The target is a BFN domain-containing protein from Acidimicrobiaceae; the sequence shown may be a single domain of it. Its binding site spans helices, strands and loops, including a long stretch near the C-terminus. The binder is a 70-residue minibinder with two helices.

Target sequence: MVEVEVAGVKVDLRSNSPVLLLQELSTPYRVVPIFIGVPEANAIDLAIANVDPPRPLTHDLACTFLEVLDAQISQVVVTEVRNGTYYAEVTLVANGIEHRISARPSDSVALAIRSGASIFIDEAIMNAEGTVFDETQADSGPQVQQEEIVGEFRDFLKSIRPEDFSD

Starting binder: SANSPAARAMRRRQRRIRRRLKRFKRRLKRLEDIQRRRGTGTEEQLRQLEENQRIADYLLERLDEVARRQ

Predicted starting complex, target first:
Amino acid sequence: MVEVEVAGVKVDLRSNSPVLLLQELSTPYRVVPIFIGVPEANAIDLAIANVDPPRPLTHDLACTFLEVLDAQISQVVVTEVRNGTYYAEVTLVANGIEHRISARPSDSVALAIRSGASIFIDEAIMNAEGTVFDETQADSGPQVQQEEIVGEFRDFLKSIRPEDFSD
Amino acid sequence: SANSPAARAMRRRQRRIRRRLKRFKRRLKRLEDIQRRRGTGTEEQLRQLEENQRIADYLLERLDEVARRQ
Repeated sequence: MVEVEVAGVKVDLRSNSPVLLLQELSTPYRVVPIFIGVPEANAIDLAIANVDPPRPLTHDLACTFLEVLDAQISQVVVTEVRNGTYYAEVTLVANGIEHRISARPSDSVALAIRSGASIFIDEAIMNAEGTVFDETQADSGPQVQQEEIVGEFRDFLKSIRPEDFSD
Repeated sequence: SANSPAARAMRRRQRRIRRRLKRFKRRLKRLEDIQRRRGTGTEEQLRQLEENQRIADYLLERLDEVARRQ
């Protein structure tokens, strides 16, 4: 299995449909594009941006259910692609027992981001569907990207407080 | 209690902070890998990337300690 993170959600201009981009965490940083629905794309975007909606969305509510029932998502795996359709599996742990649940990759990822669970792709899928991102085609160079990320990180550090690290 | 709305809200905030730290660390590491592969980036720039990764690691470790006590 190859561990990945959400690189982003883009709109495919030909189909006007959202595309989830899953990128492996180490070199060569291959990316797998997965077409998803608009509601799921919105849920993923909000979670990535750390935006709290005024009312919990369905994926937020699902995570609250798991918390109340003392269950945790341990991992999400994109397991198979058949005729352009991607399949995923969510592993829940409750009372020391694992439960493997078939789910759409979009929902699985939306839940994983919210819960902090690791996301994986089957290695055969990454080999068949993954493409290497060429950094020479990025909109900005690595030095400009570094200034942006370091600035964002410093701003984030200013937003956390000592009580965030207390019982 | 451990299941109060306030306690759950704090745990959610801690998980979000943890998620943000992990993502920042990965983004910094990716840039470091690119700069080393290309032979770009000054020693100062590479050191800055490494230092910020260590800060993220330190804070992640503090969150792990809180989680173990809960």

All structures and binding effects here are computed predictions, not measurements. Each step mutates the baseline, the best design so far, and is compared with it.

Step 1. Up, down or flat: how does R23N with R27K affect predicted binding?

Prediction: Flat. On the binder's first helix, R23 hydrogen-bonds to the backbone of target V6, whereas N23 only grazes target E5. K27 still lies against target I149 but lacks the arginine's salt bridge to E152. Both polar links appear dispensable here, and the baseline stays.

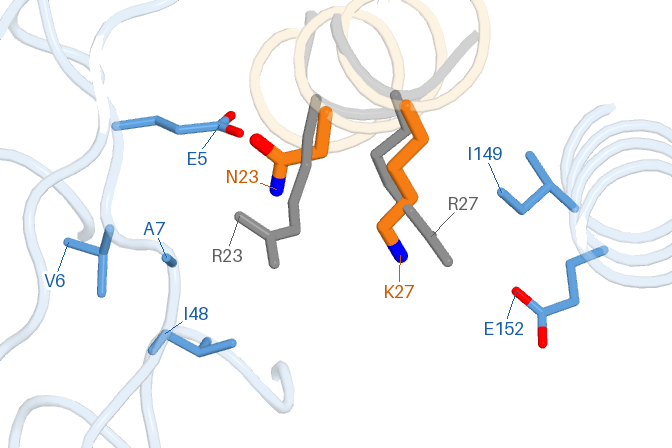
R23N and R27K near target E5, V6, I149 and E152, with old side chains gray, new ones orange and target residues blue. Only one of the repeated predictions is pictured each time, with dashes for its possible hydrogen bonds; the text follows the consensus of the predictions, so the two can differ.

Step 2. Is it true that L49K with A56F is expected to bind more poorly than the baseline?

Prediction: Yes. On the second helix, L49 rests against target Q146, which the charged K49 hardly reaches. F56 touches target F153, as alanine does. Binder Q35 and Q48 also lose their hydrogen bonds to Q146, so loosening around that residue may explain the drop. The pair is set aside.

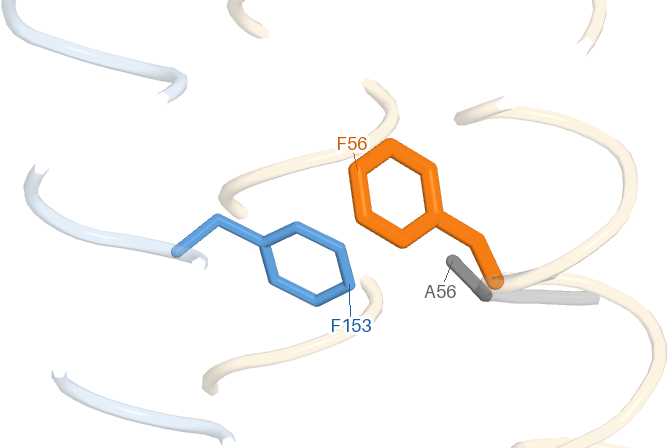
A56F beside target F153.

Step 3. Is I34H with A56L expected to keep, gain or lose binding?

Prediction: Likely to keep it. H34 retains the isoleucine's contact with target E135 and adds P142, while L56 meets target F153 just as A56 does. There seems to be room for a larger residue at 56, but neither mutation is adopted.

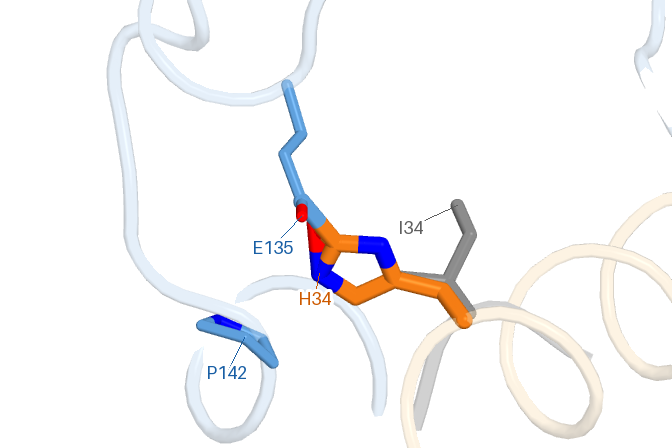
I34H with target E135 and P142.

Step 4. In which direction does Q35Y with R38T shift predicted affinity?

Prediction: Upward. Near the end of the first helix, Y35 preserves the glutamine's hydrogen bond to target Q146 and adds packing on P142. T38 gives up the arginine's salt bridge to target E135 and finds no lasting partner. Aromatic rings sit well against proline, a plausible source of the gain, though the mutations are not tested separately. Both enter the baseline.

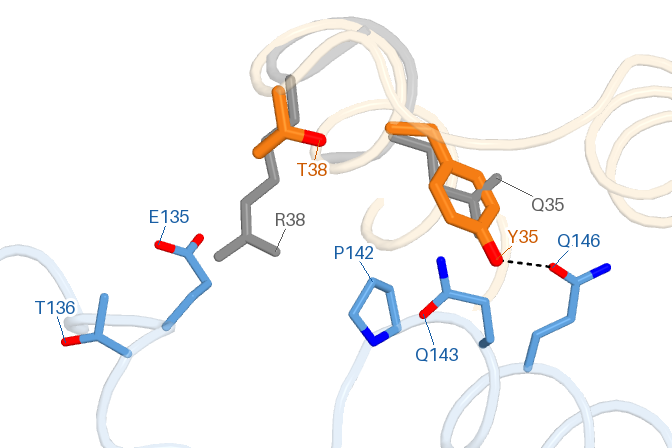
Q35Y and R38T near target E135, P142 and Q146.

Step 5. Does Q14Y with F24W send predicted binding up, down or neither?

Prediction: Down. Y14 leans on target D164 without the backbone hydrogen bond that Q14 makes. W24 touches the same target residues as F24: E152, F153 and F156. Elsewhere, binder R12 loses target E67 and binder I17 loses target I160. The bulkier rings may unsettle the first helix, and both are rejected.

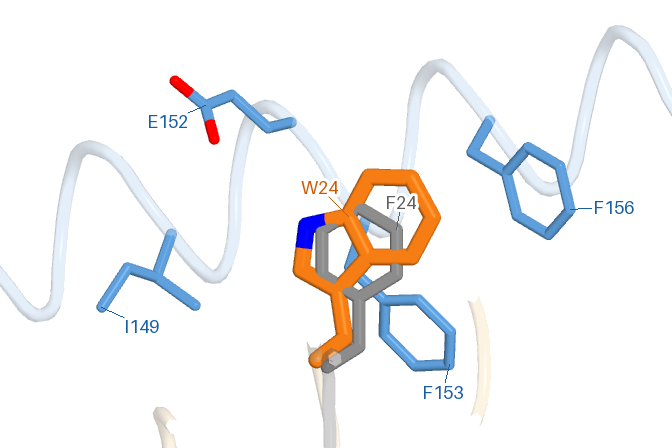
F24W among target I149, E152, F153 and F156.

Step 6. Is the L31K variant predicted to bind more weakly than the baseline?

Prediction: Yes, by a large margin. Binder L31 nestles among target P142, Q145, Q146 and I149. Lysine keeps the last two and hydrogen-bonds to the V144 backbone, but P142 loses contact with binder positions 31, 34 and 35. A charged tip probably substitutes poorly for leucine in this cluster. L31 stays.

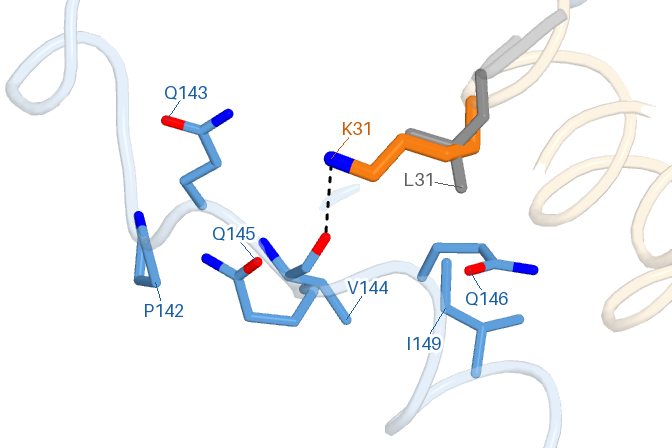
L31K near target P142, V144, Q145, Q146 and I149.

Step 7. Should A2P with Q48E be expected to keep, gain or lose binding?

Prediction: Likely to keep it. Binder position 2, in a loop, has no stable target contact with either residue. On the second helix, E48 preserves the glutamine's hydrogen bond to target Q146 and packing on V150, and adds a salt bridge to R154. That brings no evident benefit, and the baseline is unchanged.

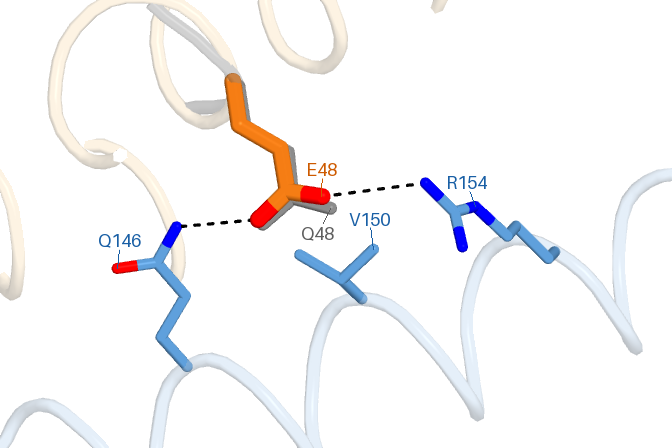
Q48E with target Q146, V150 and R154.

Step 8. Which way does R8A with A56M move predicted affinity?

Prediction: Downward. Binder R8 lies against target E67, a contact alanine cannot sustain. M56 touches target F153 as A56 does, while neighboring binder I55 loses target L157. Removing a positive side chain beside a glutamate could be the cost, but methionine may share the blame. Neither is kept.

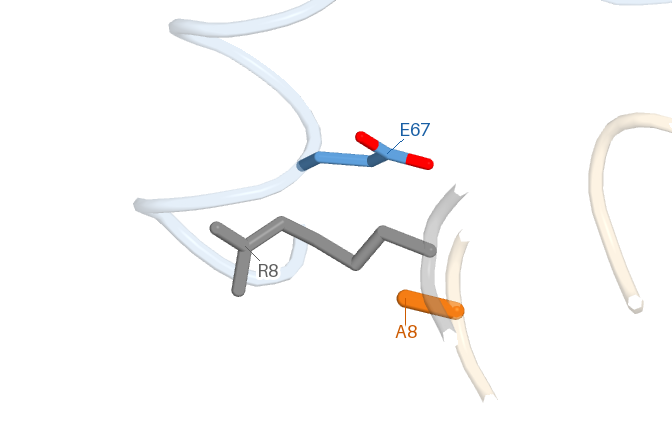
R8A beside target E67.

Step 9. Up, down or flat: what does Q14M with R27H do to predicted binding?

Prediction: Flat. M14 loses the glutamine's hydrogen bond to the target D164 backbone. H27 stays on target I149 without the arginine's salt bridge to E152. As in step 1, that bridge looks optional. The baseline holds.

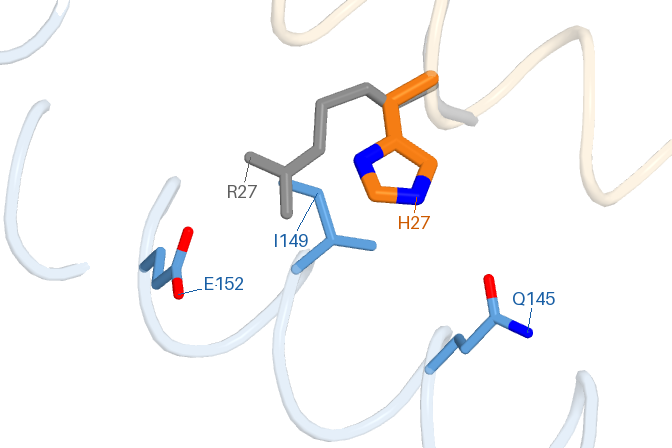
R27H near target Q145, I149 and E152.

Step 10. Is it true that R19N with R20Q is expected to bind less well than the baseline?

Prediction: No, it is expected to bind more strongly. Midway along the first helix, N19 keeps the arginine's hydrogen bond to the backbone of target I113 but drops the one to A47. Q20 retains packing on target N50 and F156 and adds a hydrogen bond to the target I48 backbone. Neither arginine forms a salt bridge, so neutral amides may serve here while easing charge crowding on the helix. Both are carried forward.

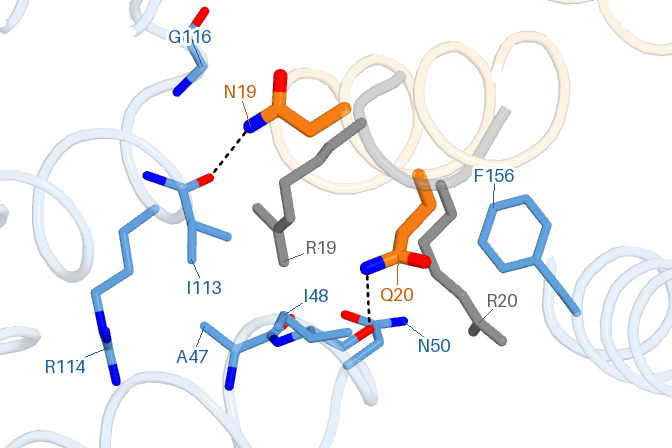
R19N and R20Q near target A47, I48, N50, I113 and F156.

Step 11. Is R12N with L31K expected to keep, gain or lose binding?

Prediction: Likely to lose binding. N12 all but leaves target E67, the arginine's salt-bridge partner. This time K31 holds target P142, hydrogen-bonds to Q145 and forms a salt bridge with E135, but gives up the leucine's packing on Q146 and I149. The result fits a preference for leucine, though R12N may contribute. Both are discarded.

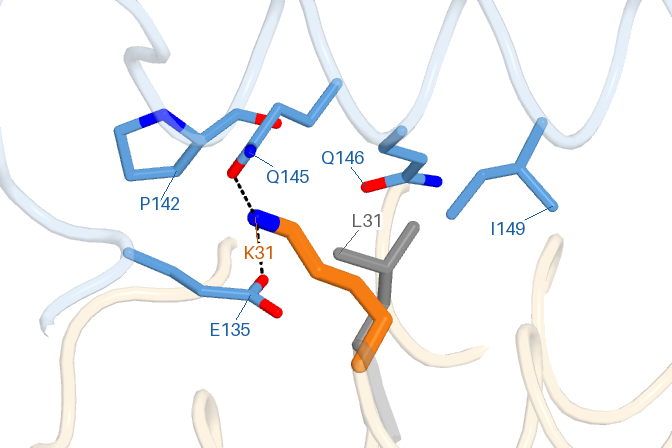
L31K near target E135, P142, Q145, Q146 and I149.

Step 12. In which direction does R26F shift predicted affinity?

Prediction: Upward. Binder R26 touches target E5 and L25, forming a salt bridge with E5. F26 keeps both contacts and extends to target Q23 and Y29, while binder R23 takes over the bridge. The ring probably covers this patch better at little electrostatic cost. This single mutation joins the baseline.

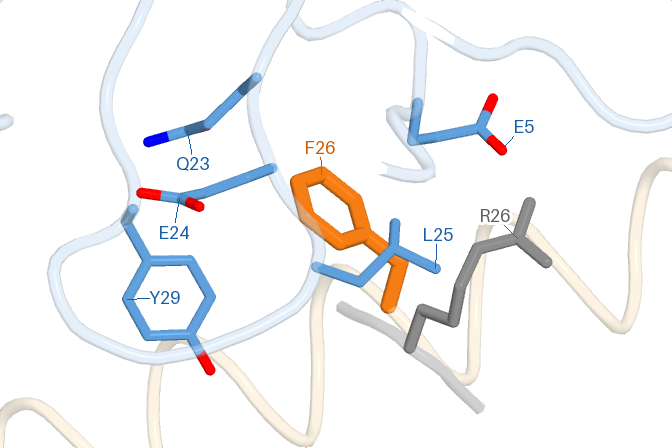
R26F among target E5, Q23, L25 and Y29.

Step 13. Is predicted binding up, down or flat with Q48E alone?

Prediction: Flat. Glutamate, like glutamine, hydrogen-bonds to target Q146 and touches V150, and the R154 salt bridge of step 7 does not reappear. The position seems indifferent to the added charge, and the binder keeps Q48.

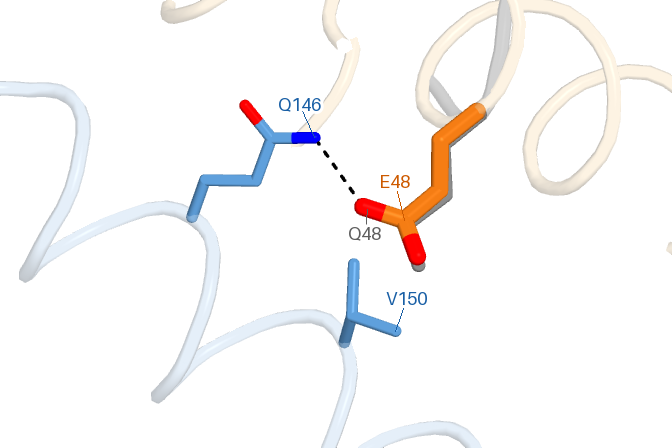
Q48E with target Q146 and V150.

Step 14. Is R23I with R27W predicted to bind more poorly than the baseline?

Prediction: Yes, far more poorly. I23 loses all of the arginine's steady contacts with target E5, V6 and I48. W27 touches target I149 but makes no bridge to E152. The binder also shifts, breaking its links from R16 to target D52 and from N19 to target I113. Step 1 tolerates polar replacements at both positions, so tryptophan's bulk or the loss of polarity may be responsible; R23 has also acquired the E5 bridge since then. Both arginines stay.

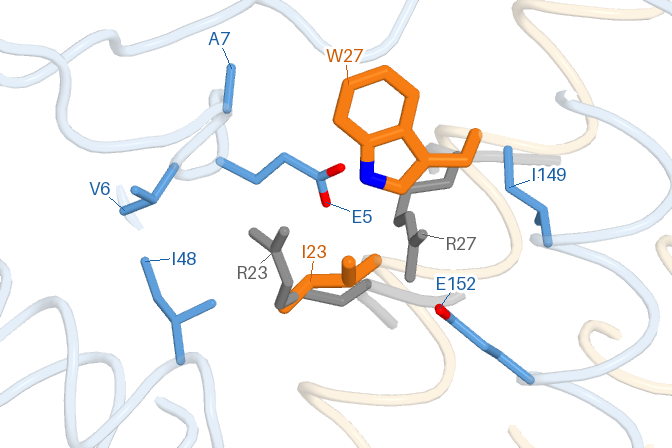
R23I and R27W near target E5, V6, I48, I149 and E152.

Step 15. Would M10L with R30I be expected to keep, gain or lose binding?

Prediction: Likely to lose binding. Binder position 10 only brushes the target near E163 and D164 with either side chain. I30 still meets target Y29 but cannot make the arginine's hydrogen bond to target Q23. That lost bond is a possible cause, and the pair is not adopted.

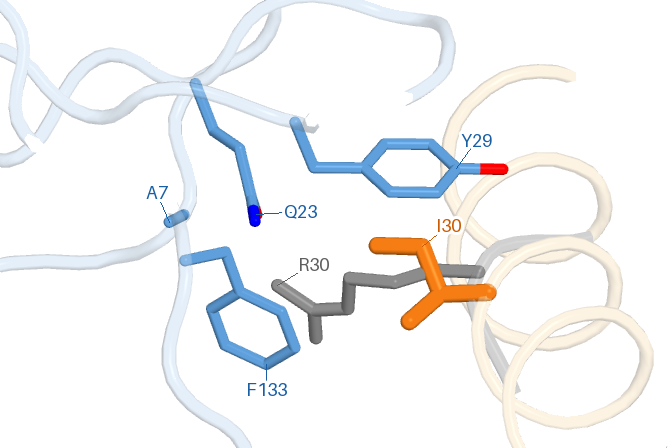
R30I near target A7, Q23, Y29 and F133.

Step 16. Which way does F26M with L63H move predicted affinity?

Prediction: Sharply downward. M26 keeps target E5 and L25 but loses the ring's contacts with Q23 and Y29, and binder R23 loses its bridge to E5. On the second helix, H63 still meets target F165, though it is more polar than leucine. Either change could weaken hydrophobic packing, and both are rejected.

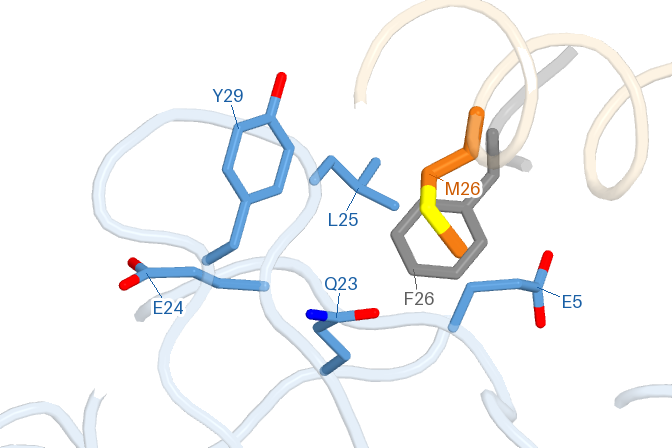
F26M among target E5, Q23, L25 and Y29.

The best design is the baseline from step 12, carrying R19N, R20Q, R26F, Q35Y and R38T. It is predicted to bind far better than the start, with a confidently modelled interface.

Final binder: SANSPAARAMRRRQRRIRNQLKRFKFRLKRLEDIYRRTGTGTEEQLRQLEENQRIADYLLERLDEVARRQ

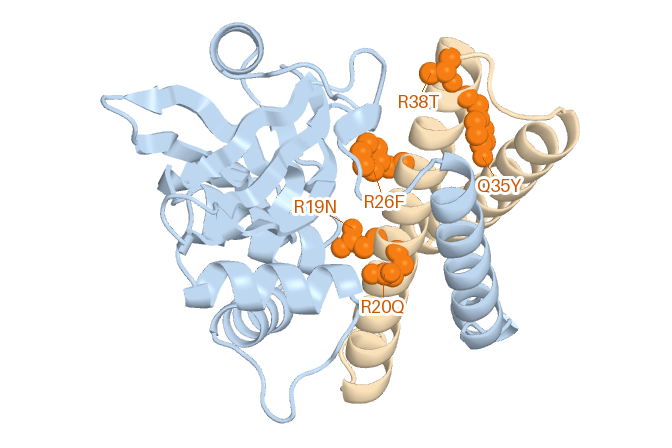
The final complex, with the target pale blue, the binder pale orange and side chains that differ from the start as orange spheres.

For this target, the predictions favor a hydrophobic core with polar edges. Binder I17, L21, F24 and I55 cover target F153, F156, L157 and I160, while L59, L63 and V66 meet target F165; most of these positions are never varied. The clearest preferences, each from a single mutation, are phenylalanine over arginine at binder 26, against target L25 and Y29, and leucine over lysine at 31, beside target P142 and Q146.

Two pairs are also favored: tyrosine at 35, on target P142, with threonine at 38, and neutral amides at 19 and 20, near target I113 and N50. Arginines at binder 8 and 12, facing target E67, and at 30, facing target Q23, look worth keeping, although each is only replaced alongside another mutation.

The predictions argue against lysine at binder 31, isoleucine at 23 with tryptophan at 27, and methionine at 26 with histidine at 63. Larger residues at 14 and 24 together also fare worse, and variants that enlarge 56 or add charge at 48 show no gain.